Changing a minibinder against a Luteibacter DUF4189 protein

The binder covers a mixed surface of strands, loops and a short stretch of helix on a DUF4189 domain-containing protein from Luteibacter. Aromatic and other nonpolar side chains lie there among charges of both signs.

Target sequence: MLASIGIAALITASCAWAQCATGVNTGGGNCVPPDASGMPGYQPAQGNVPPTPAPVWRDTWGAIVIDSATGGAGTVTDRDTKSDAIRDATRDCESHGATGCKVEMTYYNQCAAVAWGVGGHGIARGPDKAKAEDDAMLSCNESASQCKVVYSGCSLARRVQ

Starting binder, 63 residues: PSEEDLREFMKILYYLRDEARKKGLKFLSKKEMKELIEKLYPEEDQAFYEKEYERFAEQQGYI

Predicted structure:
Amino acid sequence: MLASIGIAALITASCAWAQCATGVNTGGGNCVPPDASGMPGYQPAQGNVPPTPAPVWRDTWGAIVIDSATGGAGTVTDRDTKSDAIRDATRDCESHGATGCKVEMTYYNQCAAVAWGVGGHGIARGPDKAKAEDDAMLSCNESASQCKVVYSGCSLARRVQ
Amino acid sequence: PSEEDLREFMKILYYLRDEARKKGLKFLSKKEMKELIEKLYPEEDQAFYEKEYERFAEQQGYI
């Protein structure tokens, strides 16, 4: 009787810890999978390597502007500033004759998507188009029916040095 | 880091956000993320990834 209770308790505790054996435990129960695409592994010591100059990065901006009353939209990517993205996306929305164009989202160094349905729309950012599209669909489906992705685009960081 | 390295880091951030949401946990604090970055990346890149975490957290409304 006593031995069975003790064995079960130890097995349960061990199983919880084993679920992170192939990943990185972040504390609080989260794990980063070791096979995540592009995740850098542990690097060997880098003694005697000359220092590399610090990289220089440039943000790229996108914006999504929507007239909710008409479904008119304007979108841009790869703008140098948030303000340029907003201005150009608003101009794009207005070029279609819409008069109620409003900034729905700005984003930088990532992707975004819009899903549109009966009774509403969803919008999301993501690290790639596929993730942004999936999350936009989830958002759209919370309040609308017959949701479809109608836009996705990326404005990704550029390394200039 | 390369442009592809940053893209993959962004995928890790979104993955961790989704896992925290599924489990009802808070997204990683600055301290927790710093500890993760120290385990994953060479010292010369760590400040870069810490900055990108902060920008992501600000955009998501965590800070």

All structures and binding effects described here come from computation, and none is measured.

The binder's first helix runs from the target's W57, R158 and R159, past P127, to K131 and D135. Its third helix meets the target's W57, D59, Y108, Q110 and R125. Each candidate is built from and compared with the parent sequence, meaning the best design so far. Changes always refer to binder residues.

The first candidate is S2K/R7Q/E19Q. S2, in the N-terminal loop, grazes the target's W57 and R159. In helix 1, R7 grazes the target's P127 and L156, and E19 has no lasting contact. The binder with these changes is a weaker predicted hit than the parent sequence. K2 keeps the light contacts, Q7 brushes only L156, and Q19 stays free. A lysine near the target's R159 may be unfavorable, though its effect is not isolated.

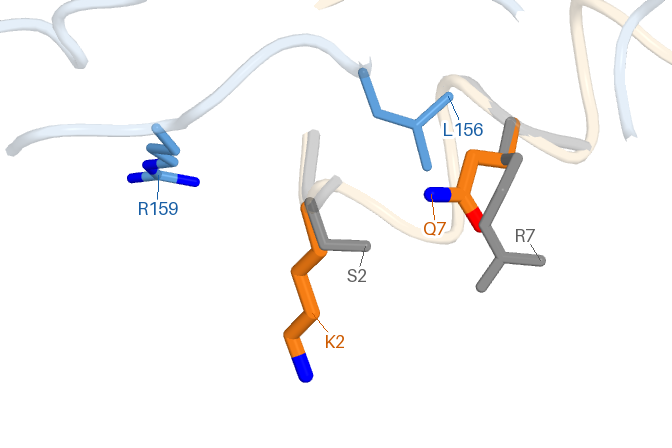
S2K and R7Q near the target's L156 and R159, with old side chains gray, new ones orange and target residues blue. Each close-up shows one of several predicted models, with close polar atoms joined by dashes; a bond that most other predictions lack is treated as absent in the text.

Next is E3R/L28F/Y41D. E3, in helix 1, rests against the target's W57, R158 and R159 and hydrogen bonds to the R159 backbone, while loop residues L28 and Y41 make no regular contact. These changes severely compromise predicted affinity. No reliable bound arrangement emerges. Putting arginine beside two target arginines plausibly causes repulsion, but the loop changes could also contribute.

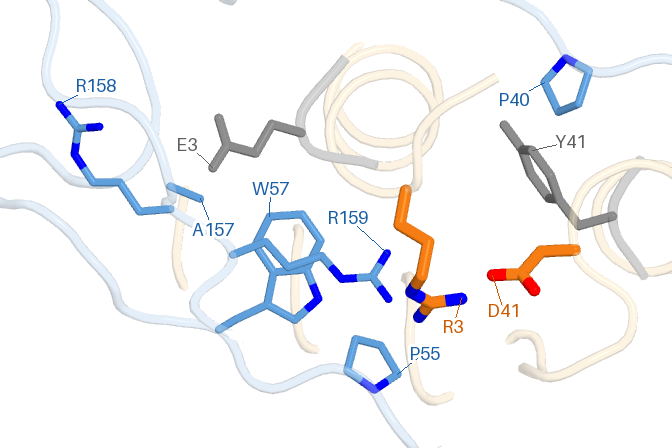
E3R and Y41D overlaid on the parent pose, with target residues including P40, W57, R158 and R159.

E3S/E19L/L28A again replaces the glutamate beside the target's arginines, along with two residues outside the interface. Binding drops steeply, per the model, and the binder cannot be placed with confidence. Serine brings no positive charge, so simply losing glutamate's reach and negative charge may be costly. Both E3 candidates also replace L28, however, which clouds that reading.

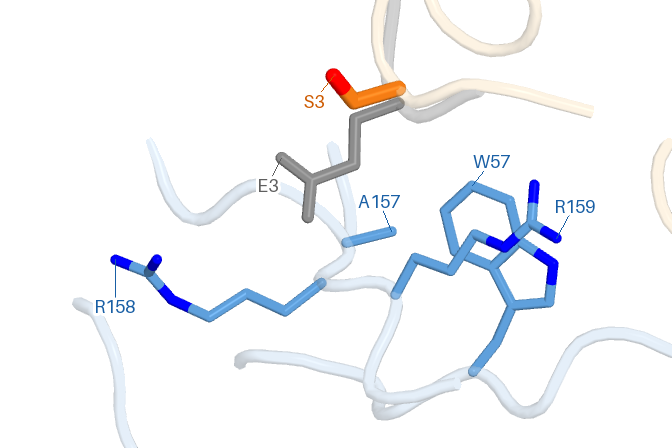
E3S overlaid on the parent pose beside the target's W57, A157, R158 and R159.

S2R/R7Y changes the two residues that lightly touch the target's W57/R159 and P127/L156 patches. Engineered into the parent sequence, the pair greatly loosens predicted binding. R2 only grazes W57, while Y7 lies against L156 and hydrogen bonds to the A157 backbone. The binder shifts: its P1 trades a backbone hydrogen bond with R159 for contacts with W57, and its E3 loses both R158 and the bond to R159. The new contacts apparently do not repay those losses.

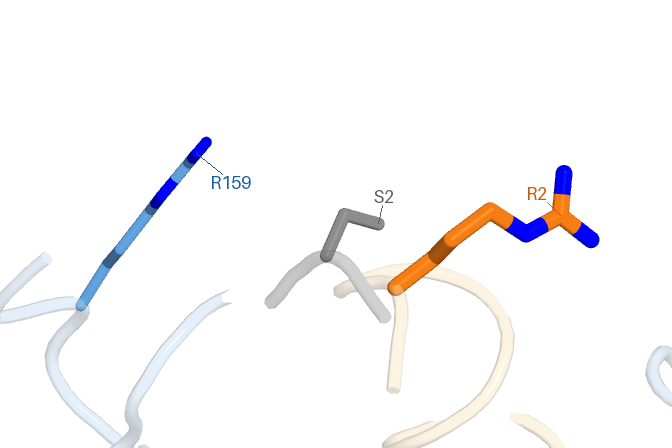
S2R beside the target's R159.

S2T/L25K alters S2, at the edge of the target's W57 and R159, and L25, a loop residue without a stable contact. With both included, the binder is expected to outbind the parent sequence. The pose moves, but T2 makes the same glancing contacts and K25 makes none, so contacts do not explain the gain. This candidate becomes the parent sequence.

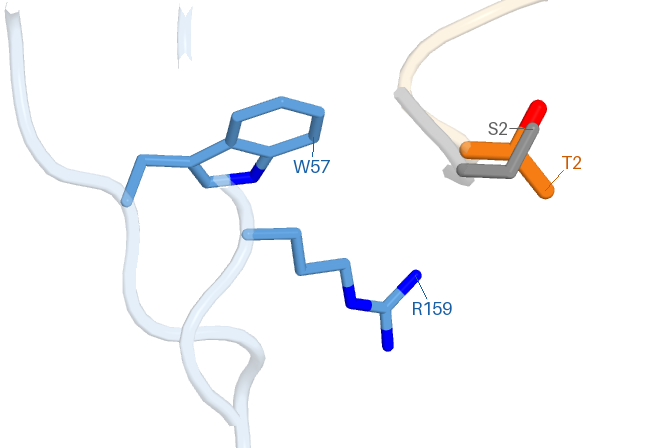
S2T beside the target's W57 and R159.

In P1M/I12E/R55S, the outgoing P1 has a backbone hydrogen bond to the target's R159, and I12, in helix 1, has no regular partner. R55, in helix 3, forms a salt bridge with the target's D59 and leans on Y108. Modelled engagement of the target wanes sharply. M1 keeps the bond and adds W57, E12 stays free, and S55 retains only Y108. In the shifted pose, binder Y14 bonds to the G126 backbone and binder Q59 to the Y108 backbone. Losing the salt bridge may outweigh these additions.

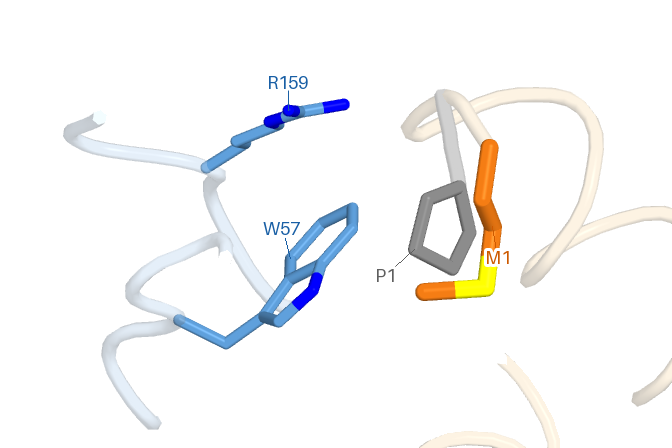
P1M beside the target's W57 and R159, with the old binder overlaid on the new pose.

P1M/P42L/R55S replaces the same partners of the target's R159, D59 and Y108, plus P42, a loop residue with no persistent contact. This binder is a far weaker predicted hit than the parent sequence. M1 keeps the backbone bond, L42 stays free, and S55 touches and hydrogen bonds to Y108. Binder Y14 and Q59 gain the same bonds as before, but E3 no longer rests on the target's arginines. A short, neutral serine seems a poor substitute for the charge pair with D59.

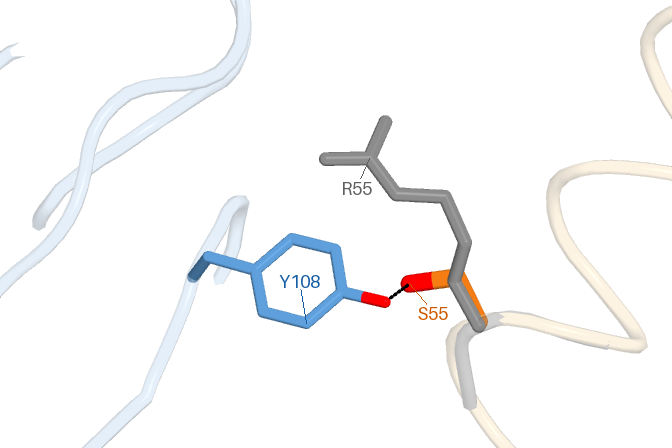
R55S beside the target's Y108, with the old binder overlaid on the new pose.

I12E/Q59D changes the uninvolved I12 and the binder's Q59, which hydrogen bonds from helix 3 to the target's Q110 and lies against R125. The pair spares predicted affinity, leaving it about level. E12 remains free, and the new aspartate touches and hydrogen bonds to the target's Y108 instead. One polar contact may be compensating for another. The parent sequence is retained.

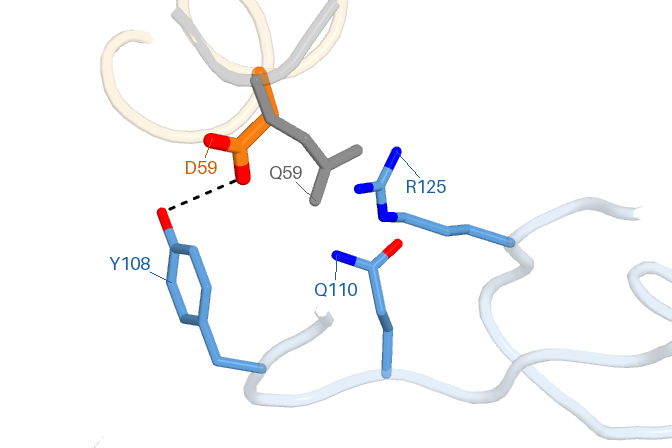
Q59D among the target's Y108, Q110 and R125.

P1M/E44A replaces the proline bonded to the target's R159 and a helix 3 glutamate with no lasting target contact. Computed binding drops a long way. There is no dependable pose to inspect. R55 is intact here, so the trouble presumably comes from the new N-terminus, from an effect of E44A on the binder itself, or from both.

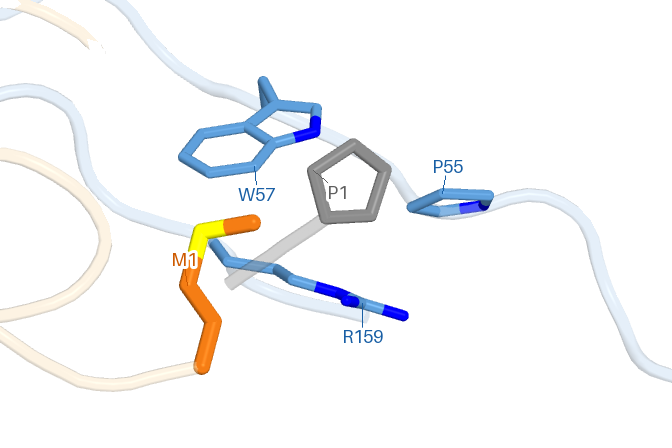
P1M overlaid on the parent pose near the target's P55, W57 and R159.

R7I/E8N/E35K changes R7, which skims the target's P127 and L156, and two residues without regular contacts, E8 in helix 1 and E35 in helix 2. Engineered into the parent sequence, the trio tightens predicted binding. The pose shifts, I7 skims the same two residues, and N8 and K35 remain free. Isoleucine may suit that nonpolar patch better than arginine, but the three changes share the credit. This becomes the parent sequence.

Relative to the starting design, its interface is also broader. Binder K11 forms a salt bridge with the target's D128, binder L36 and K39 meet V24, and binder L40, Y41 and P42 meet the target's M39, P40 and Y42, respectively.

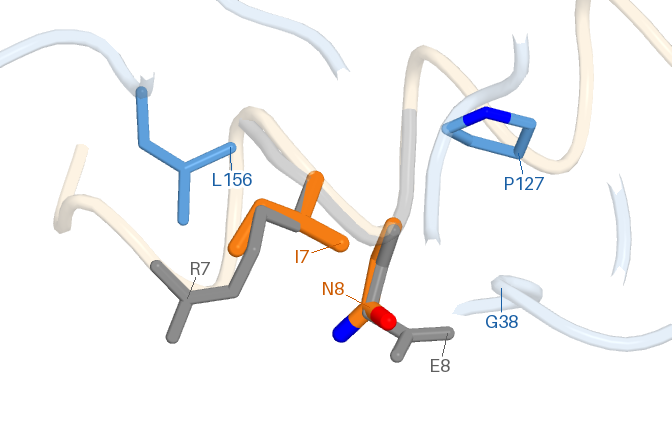
R7I and E8N near the target's G38, P127 and L156, with the old binder overlaid on the new pose.

P1M/P42L removes two prolines, one bonded through its backbone to the target's R159 and the other now resting on the target's Y42. With these included, the binder is expected to underperform the parent sequence by a wide margin. Its placement is too uncertain to assign contacts. Proline restricts the backbone, so added flexibility in these loops is one possible cause.

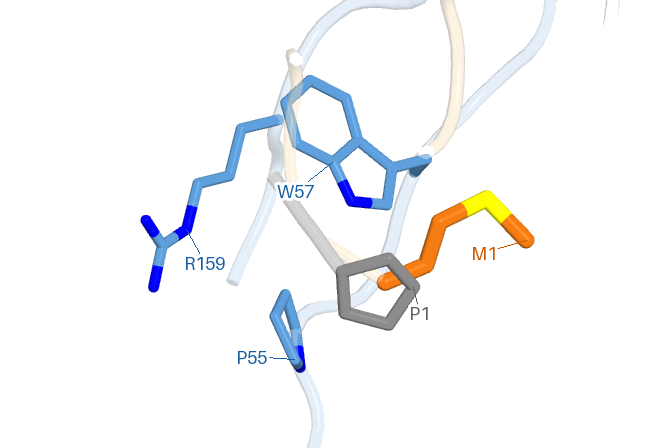
P1M near the target's P55, W57 and R159.

P1M/I12E/R55S returns on the updated parent, where P1 still bonds to the target's R159, I12 is free, and R55 meets the target's D59 and Y108. Predicted engagement again wanes sharply. M1 keeps its bond and adds W57, E12 is free, and S55 keeps only Y108. As the pose shifts, binder Q59 gains hydrogen bonds with Y108 and R125, while E3 loses R158. Extra hydrogen bonds again appear not to make up for the lost contacts.

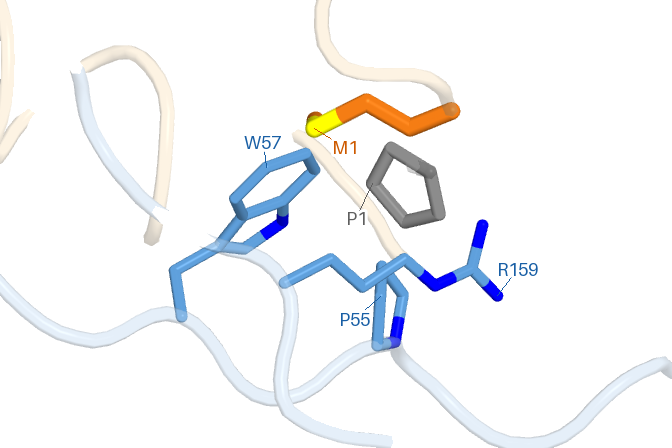
P1M with the target's P55, W57 and R159.

P1M/I12E changes only the proline at the target's R159 and the noncontacting isoleucine. This binder is a weaker predicted hit than the parent sequence. M1 again holds R159 and touches W57, E12 stays free, and the shift costs E3 its contact with R158. The loss is milder than in the preceding candidate, which differs only by R55S, supporting a real contribution from R55. Since I12E was tolerated alongside Q59D, P1M is the likelier source of the remaining loss.

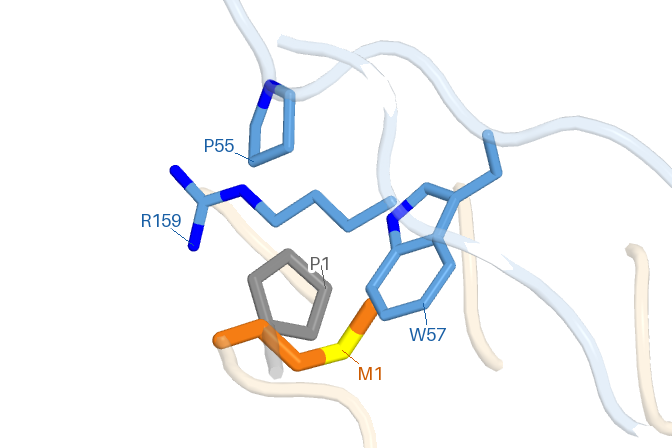
P1M and the neighboring target residues P55, W57 and R159.

E3K/M10I/I12L lies wholly in helix 1, where E3 meets the target's W57, R158 and R159, M10 rests on P127, and I12 is free. The changes heavily compromise predicted affinity, and no trustworthy pose results. E3 replacement now accompanies a large loss even with L28 intact, consistent with a preference for negative charge beside the arginines. Branched isoleucine may also fit P127 less well than flexible methionine.

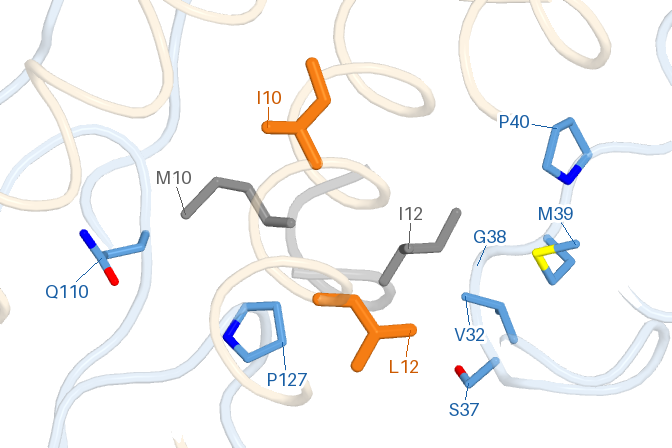
I12L and M10I overlaid on the parent pose, with target residues including M39, P40, Q110 and P127.

P1M/I12E/P42L replaces the prolines at the target's R159 and Y42, together with the free I12. Binding drops, per the model. In a shifted pose, M1 holds R159 and touches W57, while neither E12 nor L42 has a stable partner. The loss resembles that of P1M/I12E, suggesting that the Y42 contact is secondary. It is milder than that of P1M/P42L, which the contacts do not explain.

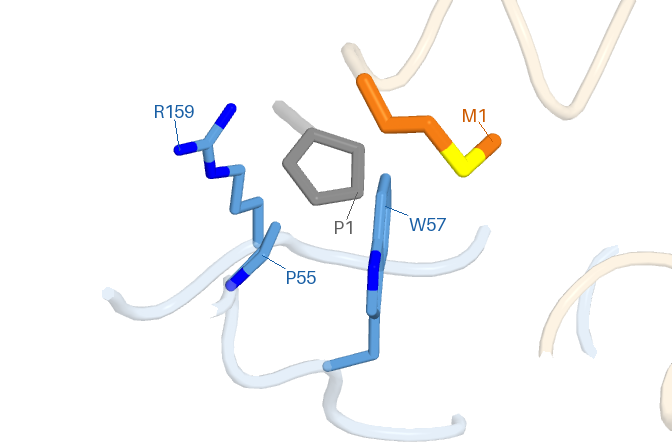
P1M next to the target's P55, W57 and R159.

P42L/E50L/R55S changes P42, on the target's Y42, the noncontacting E50 in helix 3, and R55, at the target's D59 and Y108. Engineered into the parent sequence, these greatly loosen predicted binding. L42 merely brushes the target's P44, and L50 is free. The pose shifts so that binder S55, E58 and Q59 all hydrogen bond to Y108, but the salt bridge is gone and binder L6 leaves W57. With P1 intact, this again points toward R55S, though not in isolation.

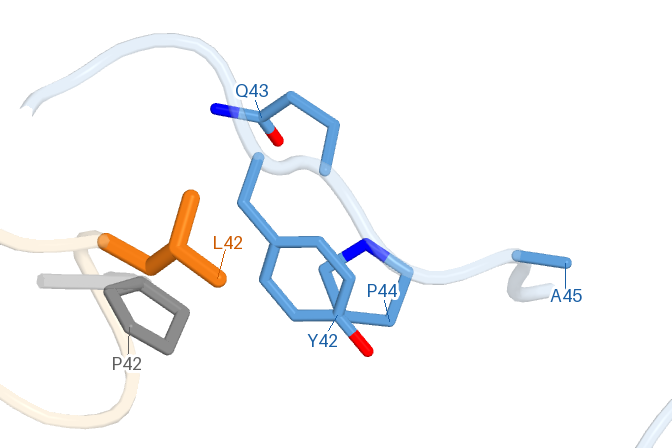
P42L near the target's Y42, Q43, P44 and A45.

The best design overall is S2T/R7I/E8N/L25K/E35K, which has a confidently modelled interface and far better predicted binding than the start.

Final sequence: PTEEDLINFMKILYYLRDEARKKGKKFLSKKEMKKLIEKLYPEEDQAFYEKEYERFAEQQGYI

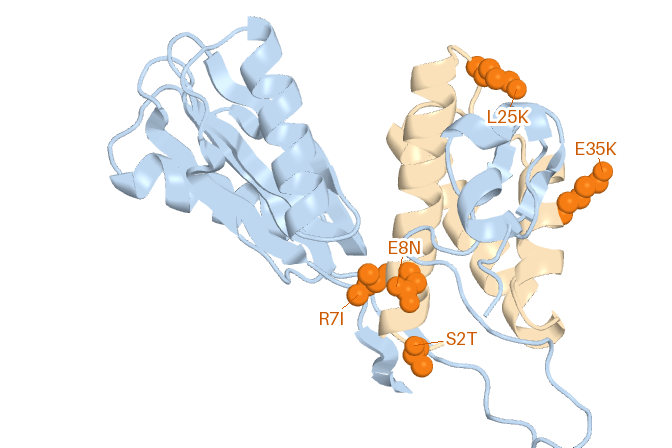
The final complex, with the target pale blue, the binder pale orange and side chains that differ from the start as orange spheres.

The predictions favor a binder that keeps proline at position 1, glutamate at 3 against the target's W57, R158 and R159, and arginine at 55 reaching the target's D59. Threonine at 2 and isoleucine at 7 belong to favored combinations, without individual proof. Position 59 accepts glutamine or, alongside I12E, aspartate.

The rest of the modelled interface is largely untested. Nonpolar L6 and F48 cover the target's W57, M10 covers P127, and aromatic Y14 lies along R125 to P127 while bonding to Q110. Binder K11, R17 and D18 pair with the target's D128, D135 and K131, although R17 and D18 each also sit near a like charge. Binder L36 and K39 through P42 add mostly nonpolar contact with the target's V24, M39, P40 and Y42.

The predictions disfavor combinations with methionine at 1, positive charge at 2 or 3, or serine at 3 or 55. Extra contacts at the target's W57 or Y108 do not appear to repay disturbing the N-terminal anchor or giving up the salt bridge to D59.